The target is a BIG2 domain-containing protein from Bifidobacterium: MTAVAVTAADGNTKPSVVQGATLALKATATHADETTVDVTMQATFSSKDVGVATVDGRTLTAVKAGSARITASYGGATSPDFAVTVTAPSS

The starting antibody Fv, with heavy (HC) and light (LC) chains each numbered sequentially: VH: EVQLVQSGAEVKKPGASVKVSCKASGYTFTNYDIHWVRQAPGQGLEWIGGIELDIGRKIYRRKFQGRVTMTADTSTSTVYMELSSLRSEDTAVYYCARTYYDSFAYWGQGTLVTVSS VL: DVQVTQSPSSLSASVGDRVTITCRSSQSLLTLSGINTLSWYLHKPGKAPQLLIYEATNRLSGVPDRFSGSGSGTDFTLTISSLQPEDFATYYCMQHYNKRRTFGQGTKVEIK

Folding the sequences together gives this model.
């Protein structure tokens, strides 16, 4: 009944992050009655692509250009993959 | 820069429908949500609903459920709000707005919709 | 639906005055992560509304520092420390706790 979703903290659903930079993450749980709860501090964030981006707590660090899949787990539910694009630095 | 540009003013009769467009530029269209807010003459701001562009989910204020439809065309980066069964009290300026931290940081210029006999 | 109510409905003030507007919610707007789901807007006739404060206390980039937001849970305040000529407008709070939004009824700030 509970669904979990990940976005950037500002609400961006498909962020790009320059290699070496960080991104604040947000997790939202939606219950069967359609109420939503910000669970960012309670969720566990994970990266499926640690060579591209890592997470520590609720902070993503961009490591290497590519695409990273991030998930959050809360209350026995796991979010769909949240895609973060890491871009190479200019010059 | 983020810009939202709305279609022009409309004059409608009671019972008709109106469809207002909102063209977004300056960011990747599906990355953020777009909502609609109106202000009738002498009244405050009133939220109508929004569309979550990444998944296509629509959320409408209950009083508009059944009369409002929000759609998007990704190829033109345009959101539409259609309001049916118009009444005189639907006369208002209609705004689209894009979210930032779930607040409305970017606004269209507004579209006056006048409903009169 | 979560309701928010502003006080006062209108006020008269002079340039240089400190202005305080309150917004009260029918339920707490504080999330489990400690975020207050309230924002403040400025609206002038013939112009689009303008975001001033998001998450109760964060000033949007480009908004003058005379604007500040405070409060948590159910009681929130917008303060203008020294009113300027361009600040005569109607101010709105808005909640977004459950993704559904509700605006306060507005506070009109008029020149005395």
């Amino acid at each position: 009944m509970t669904a979990v979703a990940v976005t950037a903290a500002d609400g961006n659903t498909k962020p790009s992050v320059v290699q070496g930079a960080t991104l604040a993450l947000k997790a939202t749980a939606t219950h069967a009655d359609e109420t939503t709860v910000d669970v960012t501090m309670q969720a566990t964030f994970s990266s499926k692509d640690v060579g591209v981006a890592t997470v520590d707590g609720r902070t993503l660090t961009a490591v290497k250009a590519g695409s990273a899949r991030i998930t959050a787990s809360y209350g026995g539910a796991t979010s769909p993959d949240f895609a973060v694009t890491v871009t190479a630095p200019s010059s | 820069e983020v810009q939202l540009v709305q279609s022009g003013a409309e004059v409608k009769k009671p019972g008709a429908s109106v469809k207002v467009s909102c063209k977004a530029s300056g960011y990747t269209f599906t990355n953020y949500d777009i909502h609609w807010v109106r202000q009738a003459p002498g009244q405050g701001l009133e939220w109508i609903g929004g569309i979550e562009l990444d998944i296509g989910r629509k959320i409408y204020r209950r009083k508009f459920q059944g009369r409002v439809t929000m759609t998007a065309d990704t190829s033109t980066s345009t959101v539409y709000m259609e309001l049916s069964s118009l009444r005189s009290e639907d006369t208002a300026v209609y705004y689209c707005a894009r979210t930032y931290y779930d607040s409305f940081a970017y606004w269209g210029q507004g579209t006056l919709v006048t409903v009169s006999s | 639906d979560v309701q928010v109510t502003q006080s006062p409905s209108s006020l008269s003030a002079s340039v240089g005055d400190r202005v305080t507007i309150t917004c009260r919610s029918s339920q707490s707007l504080l999330t489990l992560s400690g975020i207050n789901t309230l924002s403040w807007y400025l609206h002038k006739p013939g112009k689009a509304p303008q975001l001033l404060i998001y998450e109760a206390t964060n000033r949007l980039s480009g908004v003058p520092d005379r604007f500040s937001g405070s409060g948590s849970g159910t009681d929130f305040t917008l303060t203008i420390s020294s009113l300027q000529p361009e600040d005569f407008a109607t101010y709105y709070c808005m909640q977004h706790y459950n993704k559904r939004r509700t605006f306060g009824q507005g506070t009109k700030v008029e020149i005395k």

All structures and binding effects here are computed rather than measured, and may be mistaken.

Q: LC Asn98 grazes target Thr35 and Thr36, while LC Lys99 rests against Thr36. Would you expect LC N98D and K99R, both in CDR-L3, to destabilise the complex?

A: No, stability likely stays about the same, so the starting sequence remains the working design. Aspartate only brushes target Thr36, and arginine packs much as lysine does.

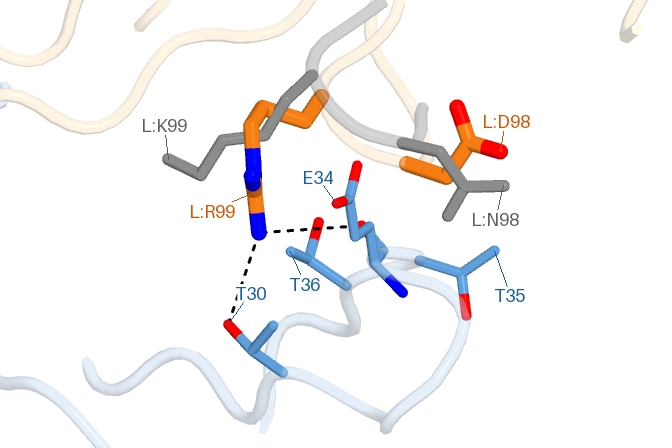
LC N98D and K99R near target Glu34, Thr35 and Thr36, with old side chains gray, new ones orange and target residues blue. These views use one predicted model apiece and draw its polar contacts as dashes; the text goes by what most predictions agree on, which may be fewer bonds.

Q: HC Asp54 (CDR-H2) contacts target Thr13. HC Tyr101 (CDR-H3) lies against target Ala9 and Asp10, sharing a backbone hydrogen bond with the latter. Would HC D54E with Y101R be a step backward?

A: Yes, predicted binding worsens sharply, and both are dropped. No reliable bound structure emerges to show which is responsible.

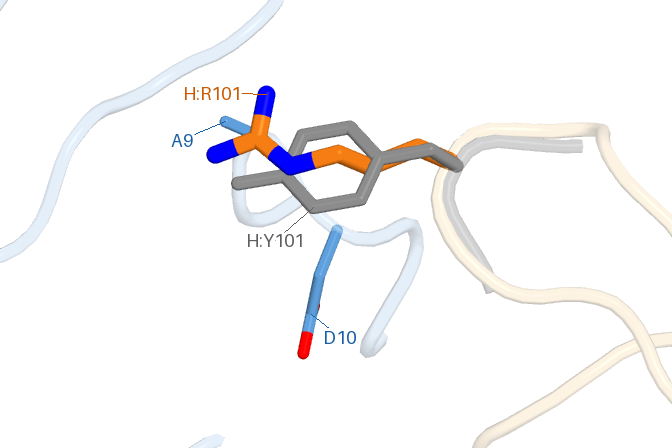
HC Y101R beside target Ala9 and Asp10.

Q: LC N98Y with K99R revisits the pair beside target Thr35 and Thr36. Does this variant gain or lose affinity against the working design?

A: It gains predicted affinity, and both substitutions are kept. Tyrosine packs against target Thr35 and Val37, while arginine stays on Thr36. The first step also included LC K99R, so the difference points to the tyrosine, whose ring probably covers surface that aspartate cannot.

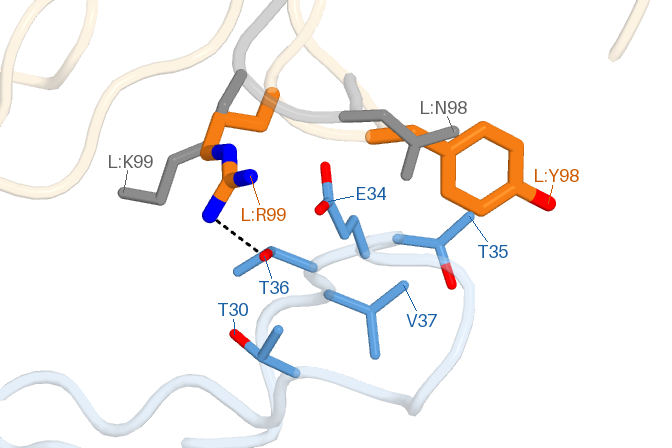
LC N98Y and K99R along target Glu34 to Val37.

Q: HC Tyr32 (CDR-H1) covers target Asp10 to Asn12, hydrogen-bonding to both ends. LC Ser33 (CDR-L1) bonds to target Asp38 and the backbone of Thr40 and Met41. Would you expect HC Y32W with LC S33Y to destabilise the complex?

A: Yes, likely severely, and neither is kept. The binding geometry is uncertain, but either larger side chain could disrupt closely spaced hydrogen bonds.

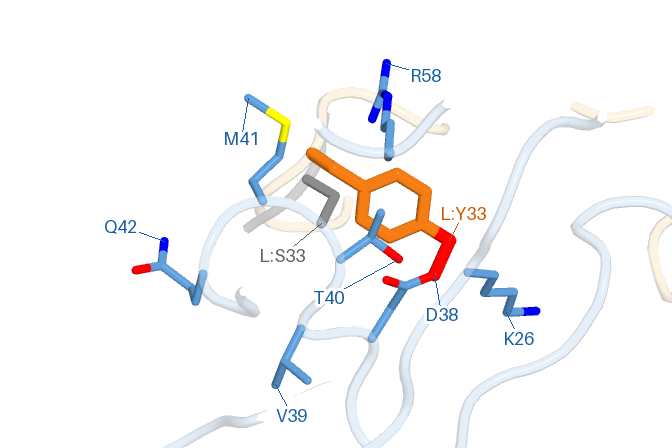
LC S33Y near target Asp38, Thr40 and Met41.

Q: HC Asp54 touches target Thr13 and now forms a salt bridge with Lys14; LC Arg99 meets target Thr36. Would HC D54I with LC R99P set the binder back?

A: Yes, modelled binding is far worse, so the working design stands. The variant cannot be placed reliably. Isoleucine removes a charge and proline constrains the backbone, and either might be costly.

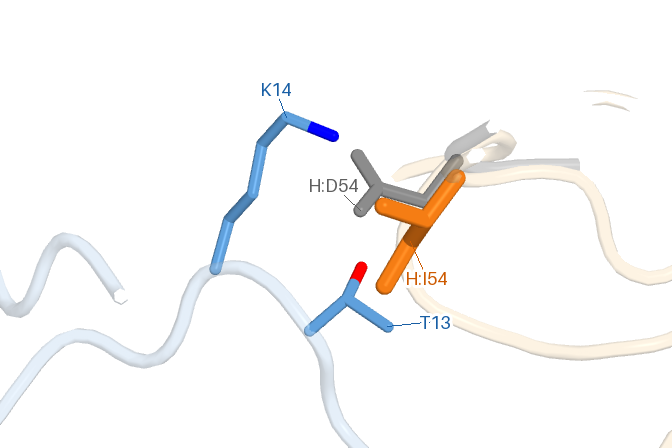
HC D54I laid onto the earlier design's pose, beside target Thr13 and Lys14.

Q: HC Thr30 (CDR-H1) hydrogen-bonds to target Thr13 and Lys14, while LC Tyr97 (CDR-L3) skims target Thr36 and Val37. Does HC T30V with LC Y97S gain or lose affinity?

A: It loses substantial predicted affinity and is set aside. Valine only grazes target Thr13, and serine makes no lasting contact. The HC Asp54 salt bridge also disappears, as does a hydrogen bond from LC Thr31 to target Asp38. Losing threonine's hydroxyl plausibly contributes, though this step cannot separate the substitutions.

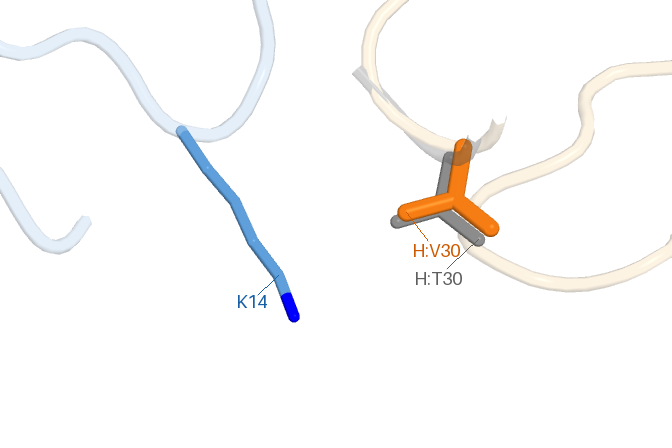
HC T30V beside target Lys14.

Q: Would you expect LC Y97L alone, replacing that light touch on target Thr36 and Val37, to destabilise the complex?

A: No, the complex is likely stabilised, and leucine joins the working design. It merely brushes target Thr36, while HC Ile59 gains contact with target Glu34. Leucine's own contacts don't explain the improvement; perhaps it lets neighbouring loops settle differently.

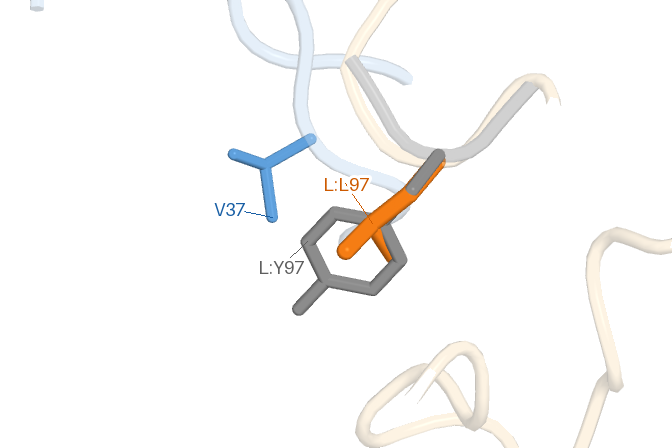
LC Y97L near target Val37.

Q: HC Ile55 (CDR-H2) has no persistent target contact, and LC Thr31 (CDR-L1) leans on target Asp38. Would HC I55Q with LC T31N be a step backward?

A: No, it is a predicted step forward, and both carry over. Glutamine remains unengaged and asparagine stays against target Asp38. Packing on target Val37 passes from LC Tyr98 to LC Leu32. These small shifts offer no clear explanation.

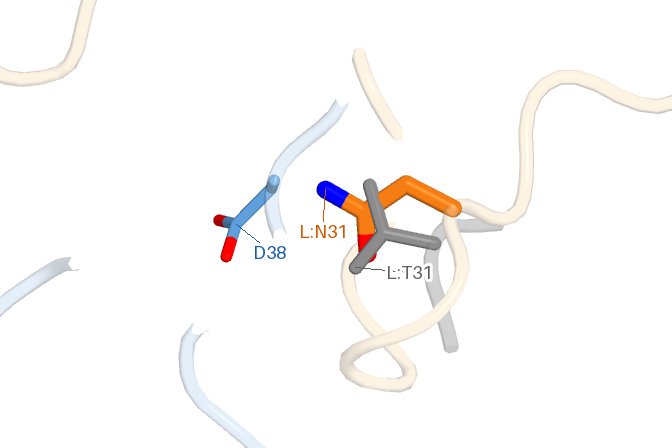
LC T31N beside target Asp38.

Q: HC Tyr101 covers target Ala9 and Asp10, while LC Leu97 just reaches target Thr36. Does HC Y101L with LC L97I gain or lose affinity?

A: Computed affinity falls steeply, and both are discarded. No dependable pose is found. Losing the flat ring may matter, but so may isoleucine's branching close to the backbone.

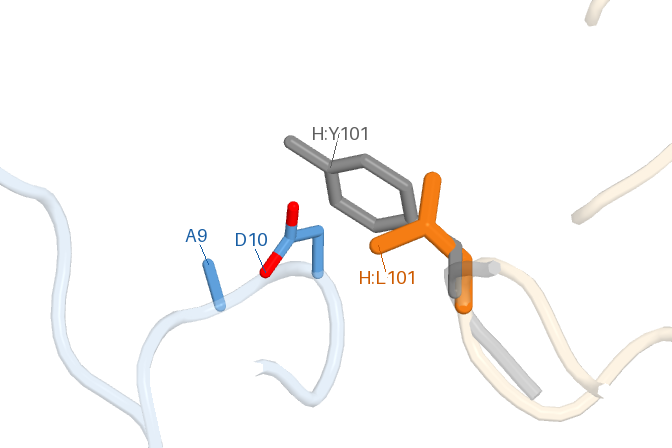
HC Y101L beside target Ala9 and Asp10.

Q: HC Tyr32 hydrogen-bonds to target Asp10 and Asn12, and HC Asp54 sits against target Thr13. Would you expect HC Y32K with D54N to destabilise the complex?

A: Yes, likely by a lot, so neither stays. Lysine forms a salt bridge and a backbone-directed hydrogen bond with target Asp10, but loses the Asn12 hydrogen bond and Gly11 packing. Asparagine still meets target Thr13, while LC Tyr98 loses its backbone bond to target Thr36. The new charge pair apparently cannot offset the combined changes.

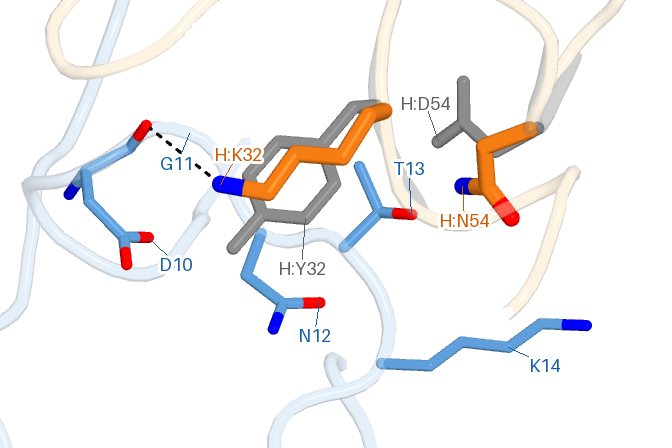
HC Y32K and D54N along target Asp10 to Lys14.

Q: HC Asn31 (CDR-H1) packs against and hydrogen-bonds to target Asn12, and its backbone bonds to Thr13. Would HC N31Q be a step backward?

A: No, the prediction is more like standing still, and asparagine stays. Glutamine trades the target Asn12 hydrogen bond for one to the Lys14 backbone and preserves the rest, probably an even exchange.

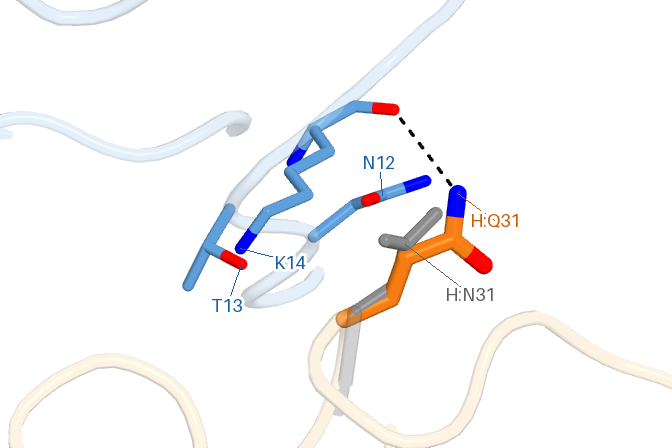
HC N31Q beside target Asn12, Thr13 and Lys14.

Q: LC Arg99 lies against target Thr36 and now hydrogen-bonds to the Glu34 backbone. Does LC R99L gain or lose affinity?

A: It loses a great deal of predicted affinity, so arginine remains. Leucine keeps the packing, but its side chain cannot donate a hydrogen bond, and the backbone bond between LC Tyr98 and target Thr36 also goes. This target strand seems to need polar anchoring as well as packing.

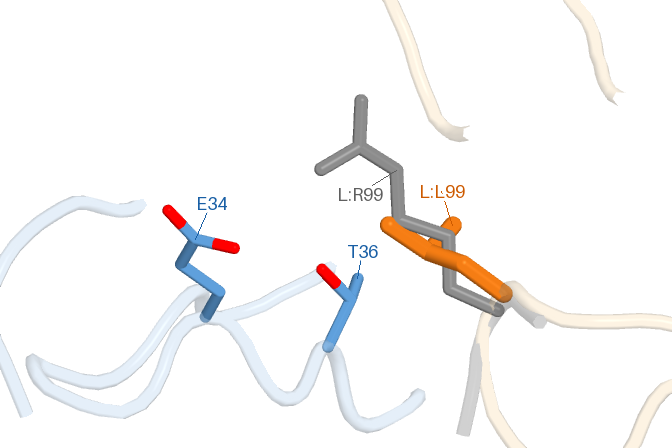
LC R99L beside target Glu34 and Thr36.

Q: With HC Tyr101 on target Ala9 and Asp10, and LC Arg99 on target Glu34 and Thr36, would you expect HC Y101N plus LC R99V to destabilise the complex?

A: Yes, it is likely much less stable, and the pair is dropped. The new contacts are uncertain. Valine, like leucine, lacks arginine's hydrogen-bond donors, and removing the ring may add to the cost.

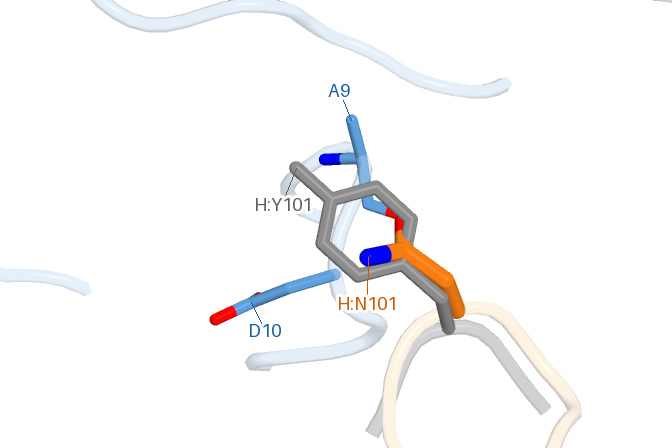
HC Y101N beside target Ala9 and Asp10.

Q: Would HC Y101H alone, changing the ring that rests on target Ala9 and Asp10, set the binder back?

A: No, predicted binding hardly moves, and tyrosine is retained. Histidine preserves the packing and backbone bond, adding a hydrogen bond to the target Ala9 backbone. A smaller aromatic ring appears sufficient here.

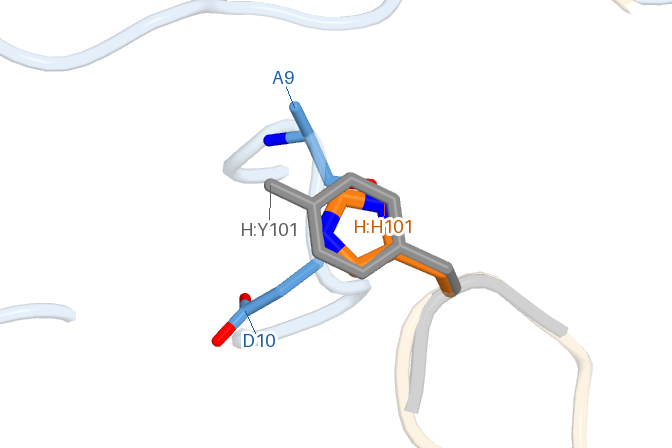
HC Y101H beside target Ala9 and Asp10.

Q: HC Asp102 (CDR-H3) forms a salt bridge with target Lys26, while LC Ser33 bonds to target Asp38, Thr40 and Met41. Does HC D102R with LC S33G gain or lose affinity?

A: Expected affinity drops heavily, and neither is adopted. There is no trustworthy pose, but arginine could repel the target lysine, and glycine lacks serine's hydroxyl.

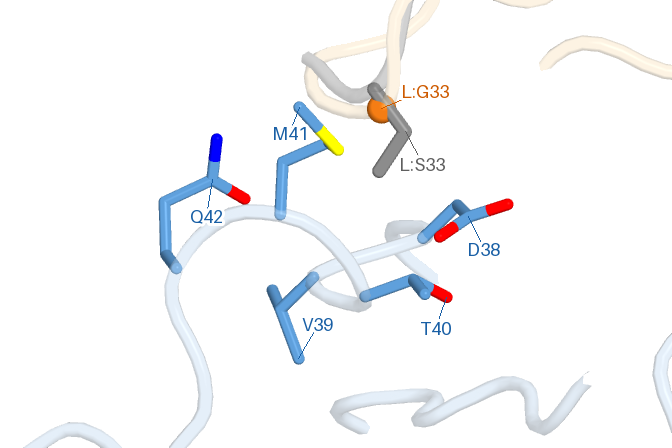
LC S33G laid onto the earlier design's pose, near target Asp38 to Gln42.

Q: LC Tyr98 packs against target Thr35 and shares a backbone bond with Thr36; LC Arg99 engages target Glu34 and Thr36. Would you expect restoring the original residues, through LC Y98N and R99K, to destabilise the complex?

A: Yes, likely greatly, so the working design stands. Lysine still rests on target Thr36 but misses Glu34, and asparagine only skims the strand. The lost packing and hydrogen bonds probably account for the decline.

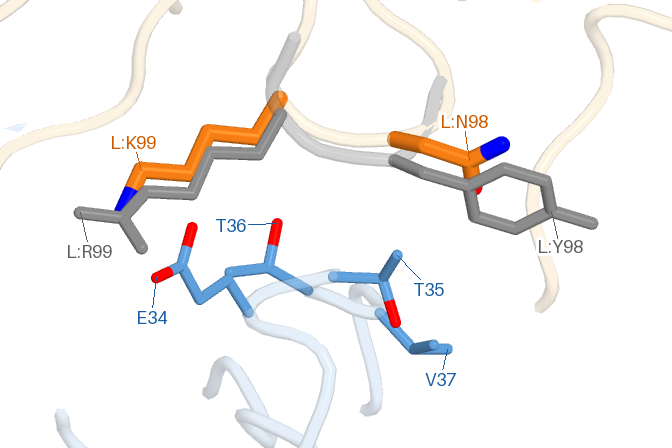
LC Y98N and R99K along target Glu34 to Val37.

The best design carries HC I55Q and LC T31N, Y97L, N98Y and K99R, and is predicted to bind far better than the start, with a confidently modelled interface: VH: EVQLVQSGAEVKKPGASVKVSCKASGYTFTNYDIHWVRQAPGQGLEWIGGIELDQGRKIYRRKFQGRVTMTADTSTSTVYMELSSLRSEDTAVYYCARTYYDSFAYWGQGTLVTVSS VL: DVQVTQSPSSLSASVGDRVTITCRSSQSLLNLSGINTLSWYLHKPGKAPQLLIYEATNRLSGVPDRFSGSGSGTDFTLTISSLQPEDFATYYCMQHLYRRRTFGQGTKVEIK

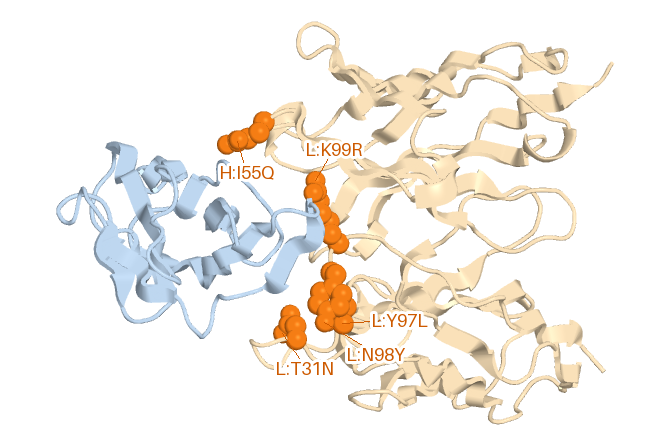
The final complex, with the target pale blue, the binder pale orange and side chains that differ from the start as orange spheres.

The predictions favor a binder that holds both the target's Ala9 to Lys14 loop and its Glu34 to Gln42 stretch. On the loop, they favor hydrogen-bonding side chains at HC 30 and 31, where the latter accepts asparagine or glutamine, along with tyrosine at HC 32 and tyrosine or histidine at HC 101. HC Asp54 and Tyr100 add packing, and HC Asp102 pairs with target Lys26.

Along the other stretch, they favor leucine at LC 97, tyrosine at LC 98 to cover target Thr35, and arginine at LC 99 to reach the target Glu34 backbone. LC Asn31 and Leu32 pack nearby, while the small, polar LC Ser33 bonds to target Asp38, Thr40 and Met41.

The clearest thing to avoid is trading LC Arg99 for a nonpolar side chain. Removing the HC 101 ring, replacing HC Thr30, Tyr32 or Asp54, reversing the HC 102 charge and resizing LC Ser33 also look unfavorable, though each comes paired with another substitution, leaving its individual cost unknown.